Designing a minibinder against an Enterococcus faecalis protein

The surface this binder covers is mostly helical, with nonpolar and aromatic side chains bordered by lysines. It belongs to a 5-bromo-4-chloroindolyl phosphate hydrolysis family protein from Enterococcus faecalis, possibly a single domain of it.

Target sequence: LRRYKKIVKKTYIISYNELTNKSRNLKKIEQVELGVASAKGIFKHLVKYPEAITHFSDFLYHKVPEILRASERFLSIKEDKLSTEEITLATNGILSTIRVLSESITDDYEKLVSEASEEISLSKKLVERKNG

Starting binder, 75 residues in three helices: MSNKDEFLVKVLIRVYEAYEENGGHLTDEEFEELFEELAEENKDLELSESEIEEALAAAKFYLGLIGDYEGEDEQ

The two are predicted to dock like this:
């Protein structure tokens, strides 16, 4: 039986970009690591070149869920409004995880851009080649 | 390409297209309806509930990126 309507309805949609804007710490990570911007670039590429999706399984099904989950945990802990040493250590650990994931996502995007840039450099005089 | 990947690609393309057709936004209700329609259209792929949930999670993340990133048109 098809249960797609039930599955979709029970899932709450959370904006990851909104999560990063709610926190100065997450915003600072984004300014350095560019994980959100890199993720946007990867998805933009996949919409244009769907066959590339086979190279992004880890990004799609591991890194994305993990960075979202870690960001939600970080914000949940900050809402407790308690600033003990244990809370600080826990949030720093989560921030470290988010930073590593963001860097890894950016690495994925940079590999993609590096390959495209290398091709463009070789065919620089053919700027209009993508109009075909 | 796995059936899960094939489905997700279709979802990403359709989400992008719908977002553009709506003048740069897509509500949660519009996304949910679109995803449900695509799941029904692609039932021959026989995706498990887990695979549907994985594709949904990736698509939700994507929707959050385009919606907030272009927040000047955000409702």
């Amino acid at each position: 039986l098809r249960r797609y309507k039930k599955i979709v309805k029970k899932t709450y949609i959370i904006s990851y970009n909104e999560l990063t804007n709610k926190s100065r710490n997450l915003k600072k990570i984004e300014q350095v690591e560019l994980g959100v911007a890199s993720a946007k670039g990867i998805f933009k590429h996949l919409v244009k070149y769907p066959e590339a999706i086979t190279h992004f399984s880890d990004f799609l099904y591991h890194k994305v869920p993990e960075i979202l989950r870690a960001s939600e945990r970080f914000l949940s802990i900050k809402e407790d409004k308690l600033s003990t040493e244990e809370i600080t250590l826990a949030t720093n650990g989560i921030l470290s995880t988010i930073r590593v994931l963001s860097e890894s996502i950016t690495d994925d995007y940079e590999k993609l851009v590096s390959e495209a840039s290398e091709e463009i450099s070789l065919s620089k005089k053919l700027v209009e080649r993508k109009n075909g | 390409m796995s059936n899960k990947d094939e489905f997700l690609v279709k979802v990403l393309i359709r989400v992008y297209e719908a977002y553009e057709e709506n003048g740069g936004h897509l509500t949660d209700e519009e996304f949910e309806e679109l995803f449900e329609e695509l799941a029904e259209e692609n039932k021959d792929l026989e995706l498990s509930e887990s695979e549907i949930e994985e594709a949904l999670a990736a698509a939700k993340f994507y929707l959050g990126l385009i919606g907030d990133y272009e927040g000047e048109d955000e409702q």

All structures and binding effects here are predictions, not experimental findings. Swaps always refer to binder residues, and the starting binder is the first running best.

1. What do E40Q and F61Y do, when E40 grazes target Y4 and F61 rests against target Y16, F43 and V64? Predicted binding is far weaker, and both are dropped. No reliable placement emerges. A hydroxyl may suit that largely nonpolar patch poorly, though neither swap is tested alone.

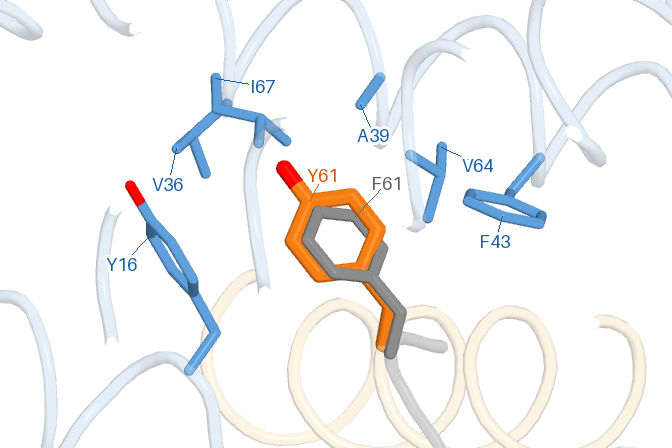
F61Y near target Y16, F43 and V64, with the old side chain gray, the new one orange and target residues blue. Only one of the repeated predictions is pictured each time, with dashes for its possible hydrogen bonds; a bond that most other predictions lack is treated as absent in the text.

2. How about M1L with D28Y, where M1 lies against target I53 and T54 and D28 has no steady partner? Predicted affinity hardly moves, so the running best stands. L1 only brushes the same residues, and Y28 skims target V8 and I13, probably too lightly to matter.

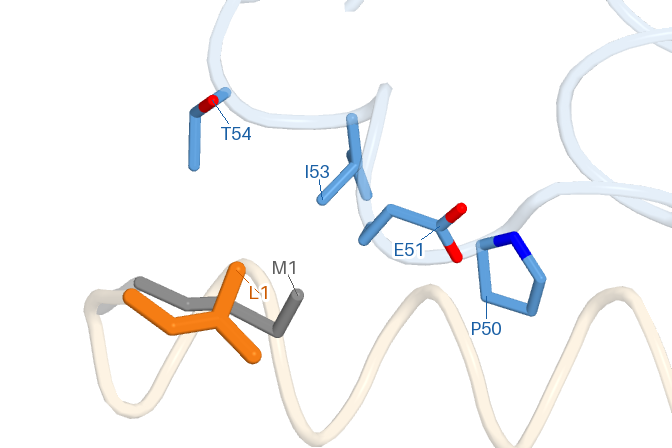
M1L beside target P50, E51, I53 and T54.

3. Do G67H and D68H matter, in a loop where G67 makes no lasting contact and D68 meets target N17? Predicted affinity is higher, and this becomes the running best. H67 still lacks a partner and H68 still meets N17. Binder E53 gains a salt bridge to target K10, but the local contacts do not explain the improvement.

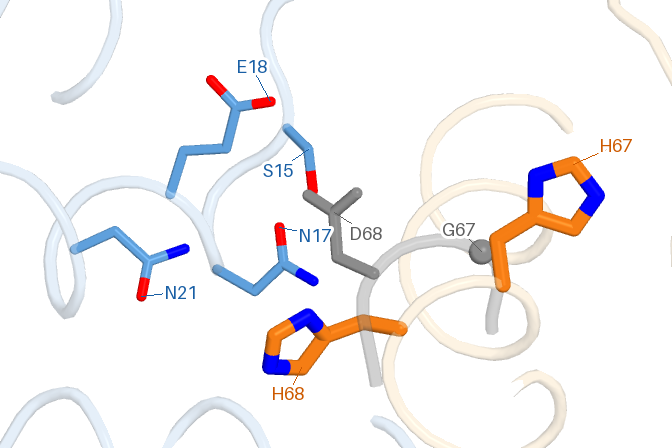
G67H and D68H near target S15, N17, E18 and N21.

4. What follows from V9F and G64T, with V9 against target P50 and I53 and G64 skimming target S15 and N17? This design is expected to be a much weaker binder and is discarded. It finds no dependable position. Phenylalanine may overcrowd the valine's site, though threonine could also contribute.

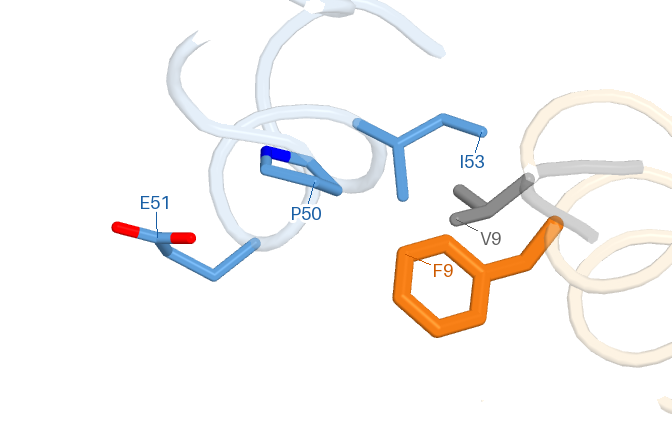
V9F beside target P50, E51 and I53.

5. And K60N with G64I, when K60 only grazes target I13 and G64 lightly touches target S15 and N17? Predicted binding is stronger, and both enter the running best. The binder shifts: N60 meets target Y12, while I64 nestles against target K22, S23 and L68, with a backbone hydrogen bond to S23. Binder D28 now hydrogen-bonds to the backbone of target Y16, and binder F31 reaches target L19. Added nonpolar contact plausibly helps, but the swaps share the credit.

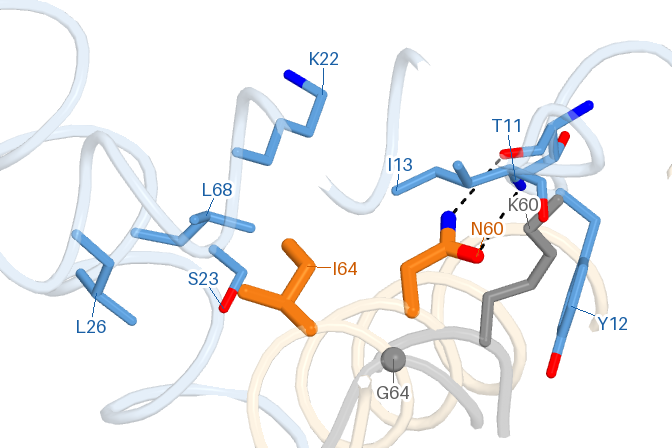
K60N and G64I among target Y12, K22, S23 and L68.

6. What of E49M and A58L, whose original residues touch target I7 and L60 respectively? Predicted affinity is much lower, and neither is kept. M49 spreads over target R3, Y4 and I7, L58 meets target Y61 instead of L60, and binder E40 loses its salt bridge to target K5. Leucine may need more room than the alanine's site offers.

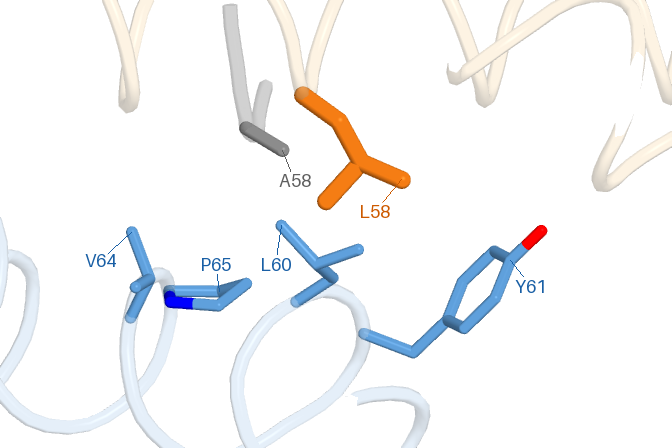
A58L near target L60, Y61, V64 and P65.

7. K4 leans on target Y61 and E36 brushes target K5, so how does K4Q with E36M fare? The running best stays, because predicted binding is weaker. Q4 keeps Y61 and M36 settles against K5, but the binder moves. It loses the D28 hydrogen bond and F31's contact with target L19, which may outweigh the gain.

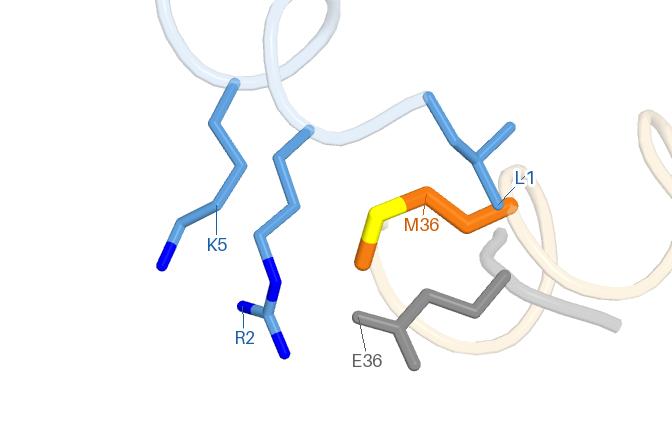
E36M near target L1, R2 and K5, with the old binder overlaid on the new pose.

8. What if K4Q, again at target Y61, accompanies E32S, replacing a glutamate salt-bridged to target K9? Predicted affinity is lower, and the pair is set aside. Q4 stays on Y61, but S32 merely skims target V8 and I13 as the binder shifts. The lost charge pairing is a plausible cost, though not separable from K4Q.

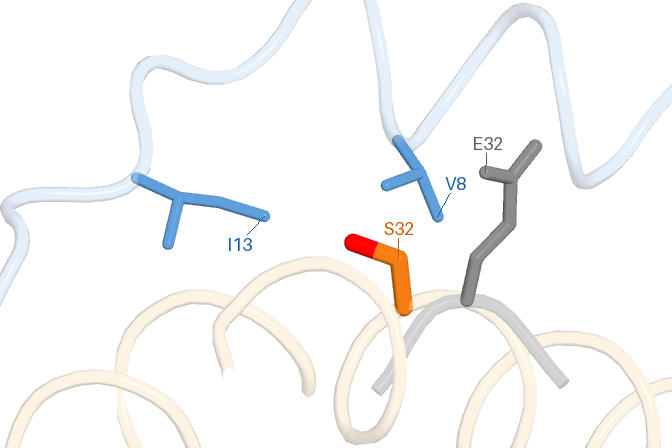
E32S near target V8 and I13, with the old binder overlaid on the new pose.

9. How do F31Y and L56Q compare with an F31 that touches target L19 and an L56 that covers target V8, T11 and Y12? We get a design expected to be a weaker binder, and leave it behind. Y31 moves to target I13 and I14, and Q56 retains only Y12. A polar amide probably covers this patch less well than leucine.

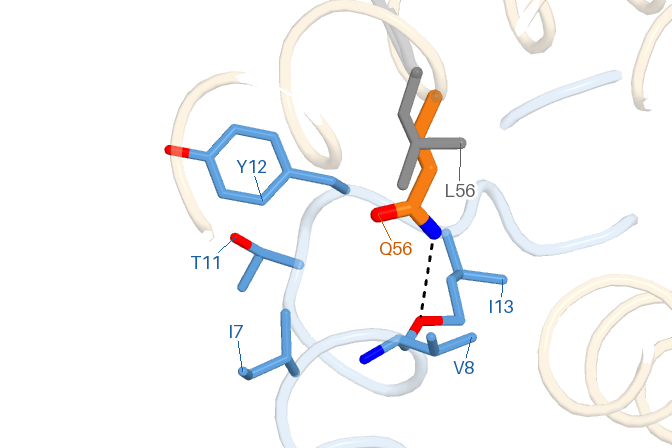
L56Q beside target V8, T11 and Y12.

10. What comes of V11F and E54W, where V11 has no steady target contact and E54 grazes target Y61? Predicted binding is far weaker, leaving the running best in place. W54 lies against Y61 and F11 finds no partner, while binder Y16 loses target V47 and the D28 hydrogen bond disappears. Position 11 may support the binder's own fold, though that is conjecture.

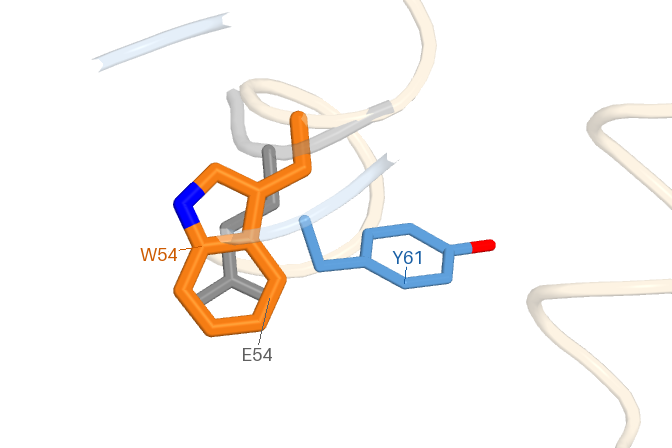
E54W beside target Y61.

11. With K4 at target Y61 and E49 at target I7, what do K4Q and E49D bring? They bring lower predicted affinity and are not retained. Q4 holds Y61, and D49 keeps I7 while adding a salt bridge to target R3, but binder E32 loosens against target K9. K4Q recurs in designs predicted to be weaker, which makes it suspect without isolating it.

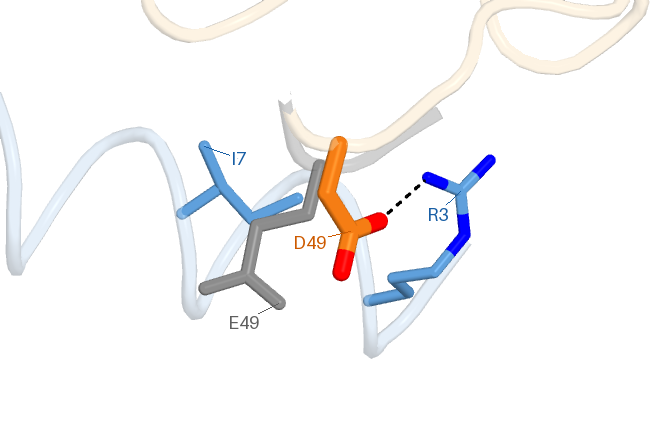
E49D beside target R3 and I7.

12. What happens with E36D and E49R, given E36's light touch on target K5 and E49's contact with target I7? Predicted binding is about the same, and the running best holds. D36 forms a salt bridge with target K9, and R49 still meets I7. That contact may depend little on charge.

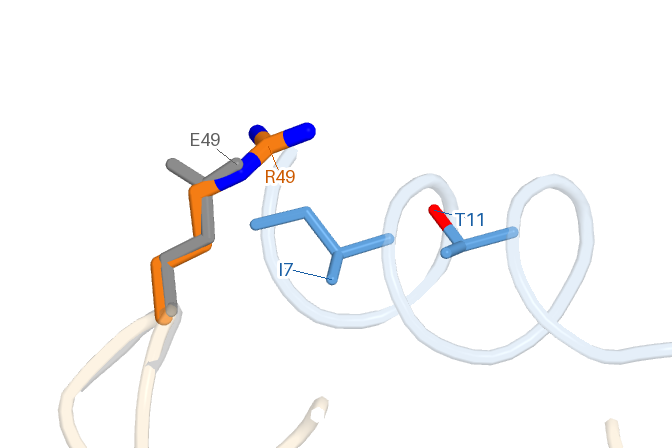
E49R near target I7 and T11.

13. How does the interface respond to I52F and L65F, where I52 covers target Y4, I7 and V8, and L65 covers target V36, A39, K40 and F43? Predicted affinity is far lower, so both are dropped. F52 loses V8, while F65 gives up K40 and reaches target L26, V64 and L68. Binder E40's salt bridge also breaks, suggesting that the larger rings disturb the fit.

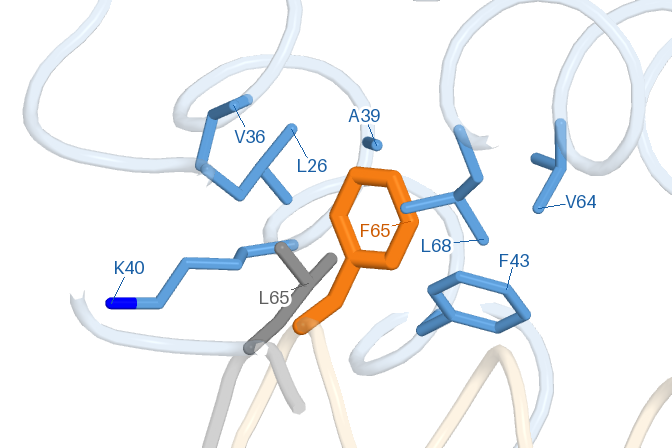
L65F among target L26, V36, A39, F43, V64 and L68.

14. What about L56F and I64K, with L56 on target V8, T11 and Y12, and I64 on target K22, S23 and L68? A much weaker binder is expected, and the running best remains. The pose changes: F56 keeps only V8, and K64, without the backbone hydrogen bond, just brushes target V8 and T11. A charge probably suits the isoleucine's site poorly, though the ring may share responsibility.

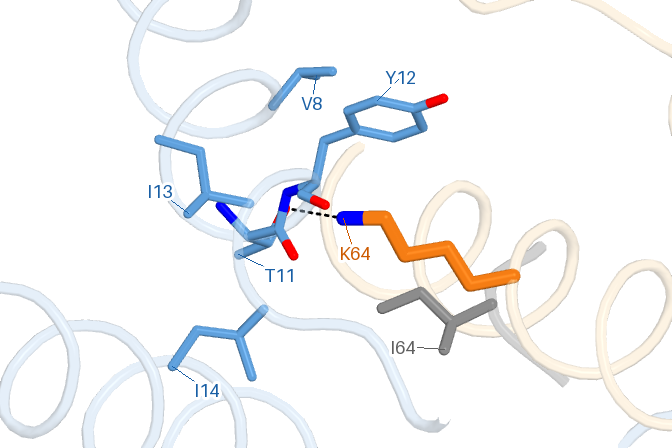
I64K near target V8 and T11, with the old binder overlaid on the new pose.

15. Binder I13 touches target V47 and P50, and E40 pairs with target K5, so what do I13V and E40D change? Predicted affinity is essentially level, and neither is adopted. V13 keeps V47 but loses P50, and D40 preserves the salt bridge. Both swaps conserve the chemistry, which likely explains the tolerance.

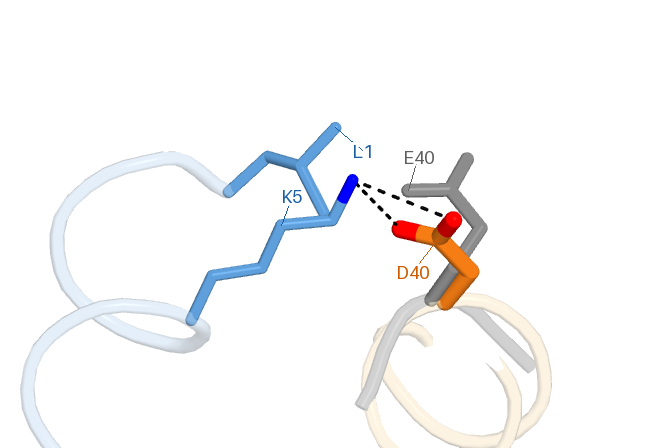
E40D near target L1 and K5.

16. Where do V11G and F31Y lead, with V11 lacking a target partner and F31 against target L19? Predicted binding is much weaker, and they are discarded. G11 has no partner either and Y31 keeps L19, so contacts offer no explanation. Glycine may destabilize the first helix, consistent with a structural role for V11, but F31Y also appeared in an earlier design predicted to be weaker.

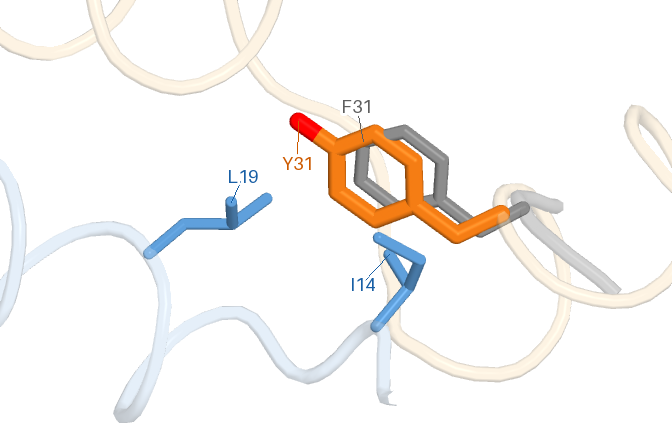
F31Y beside target I14 and L19.

The best overall is design 5, which carries K60N, G64I, G67H and D68H and is predicted to bind more strongly than the start.

Final binder: MSNKDEFLVKVLIRVYEAYEENGGHLTDEEFEELFEELAEENKDLELSESEIEEALAAANFYLILIHHYEGEDEQ

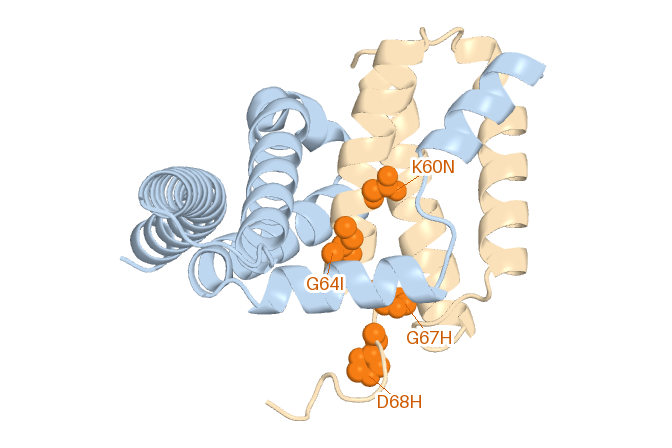
The final complex, with the target pale blue, the binder pale orange and changed side chains as orange spheres.

What does this target want? The predictions favor well-fitted nonpolar side chains. Binder L8, V9, L12 and I13 cover the target stretch from F43 to Y61, while I52 and L56 cover Y4 to Y12. F61 and L65 meet target F43 and its neighbours, F31 meets target L19, and I64 sits by target S23 and L68.

Around this core, the favored design places acids at 32 and 40 facing target K9 and K5, and N60 against target Y12. Its D28 hydrogen-bonds to the target backbone, and its H67 to target T20.

Since swaps came in pairs, the cautions are tentative. The predictions argue against extra bulk at 9, 52, 56, 58 and 65, added polarity at 31, 56 and 61, lysine at 64, and replacing K4 or V11. They favor preserving the fit of the whole interface, since new local contacts often come with losses elsewhere.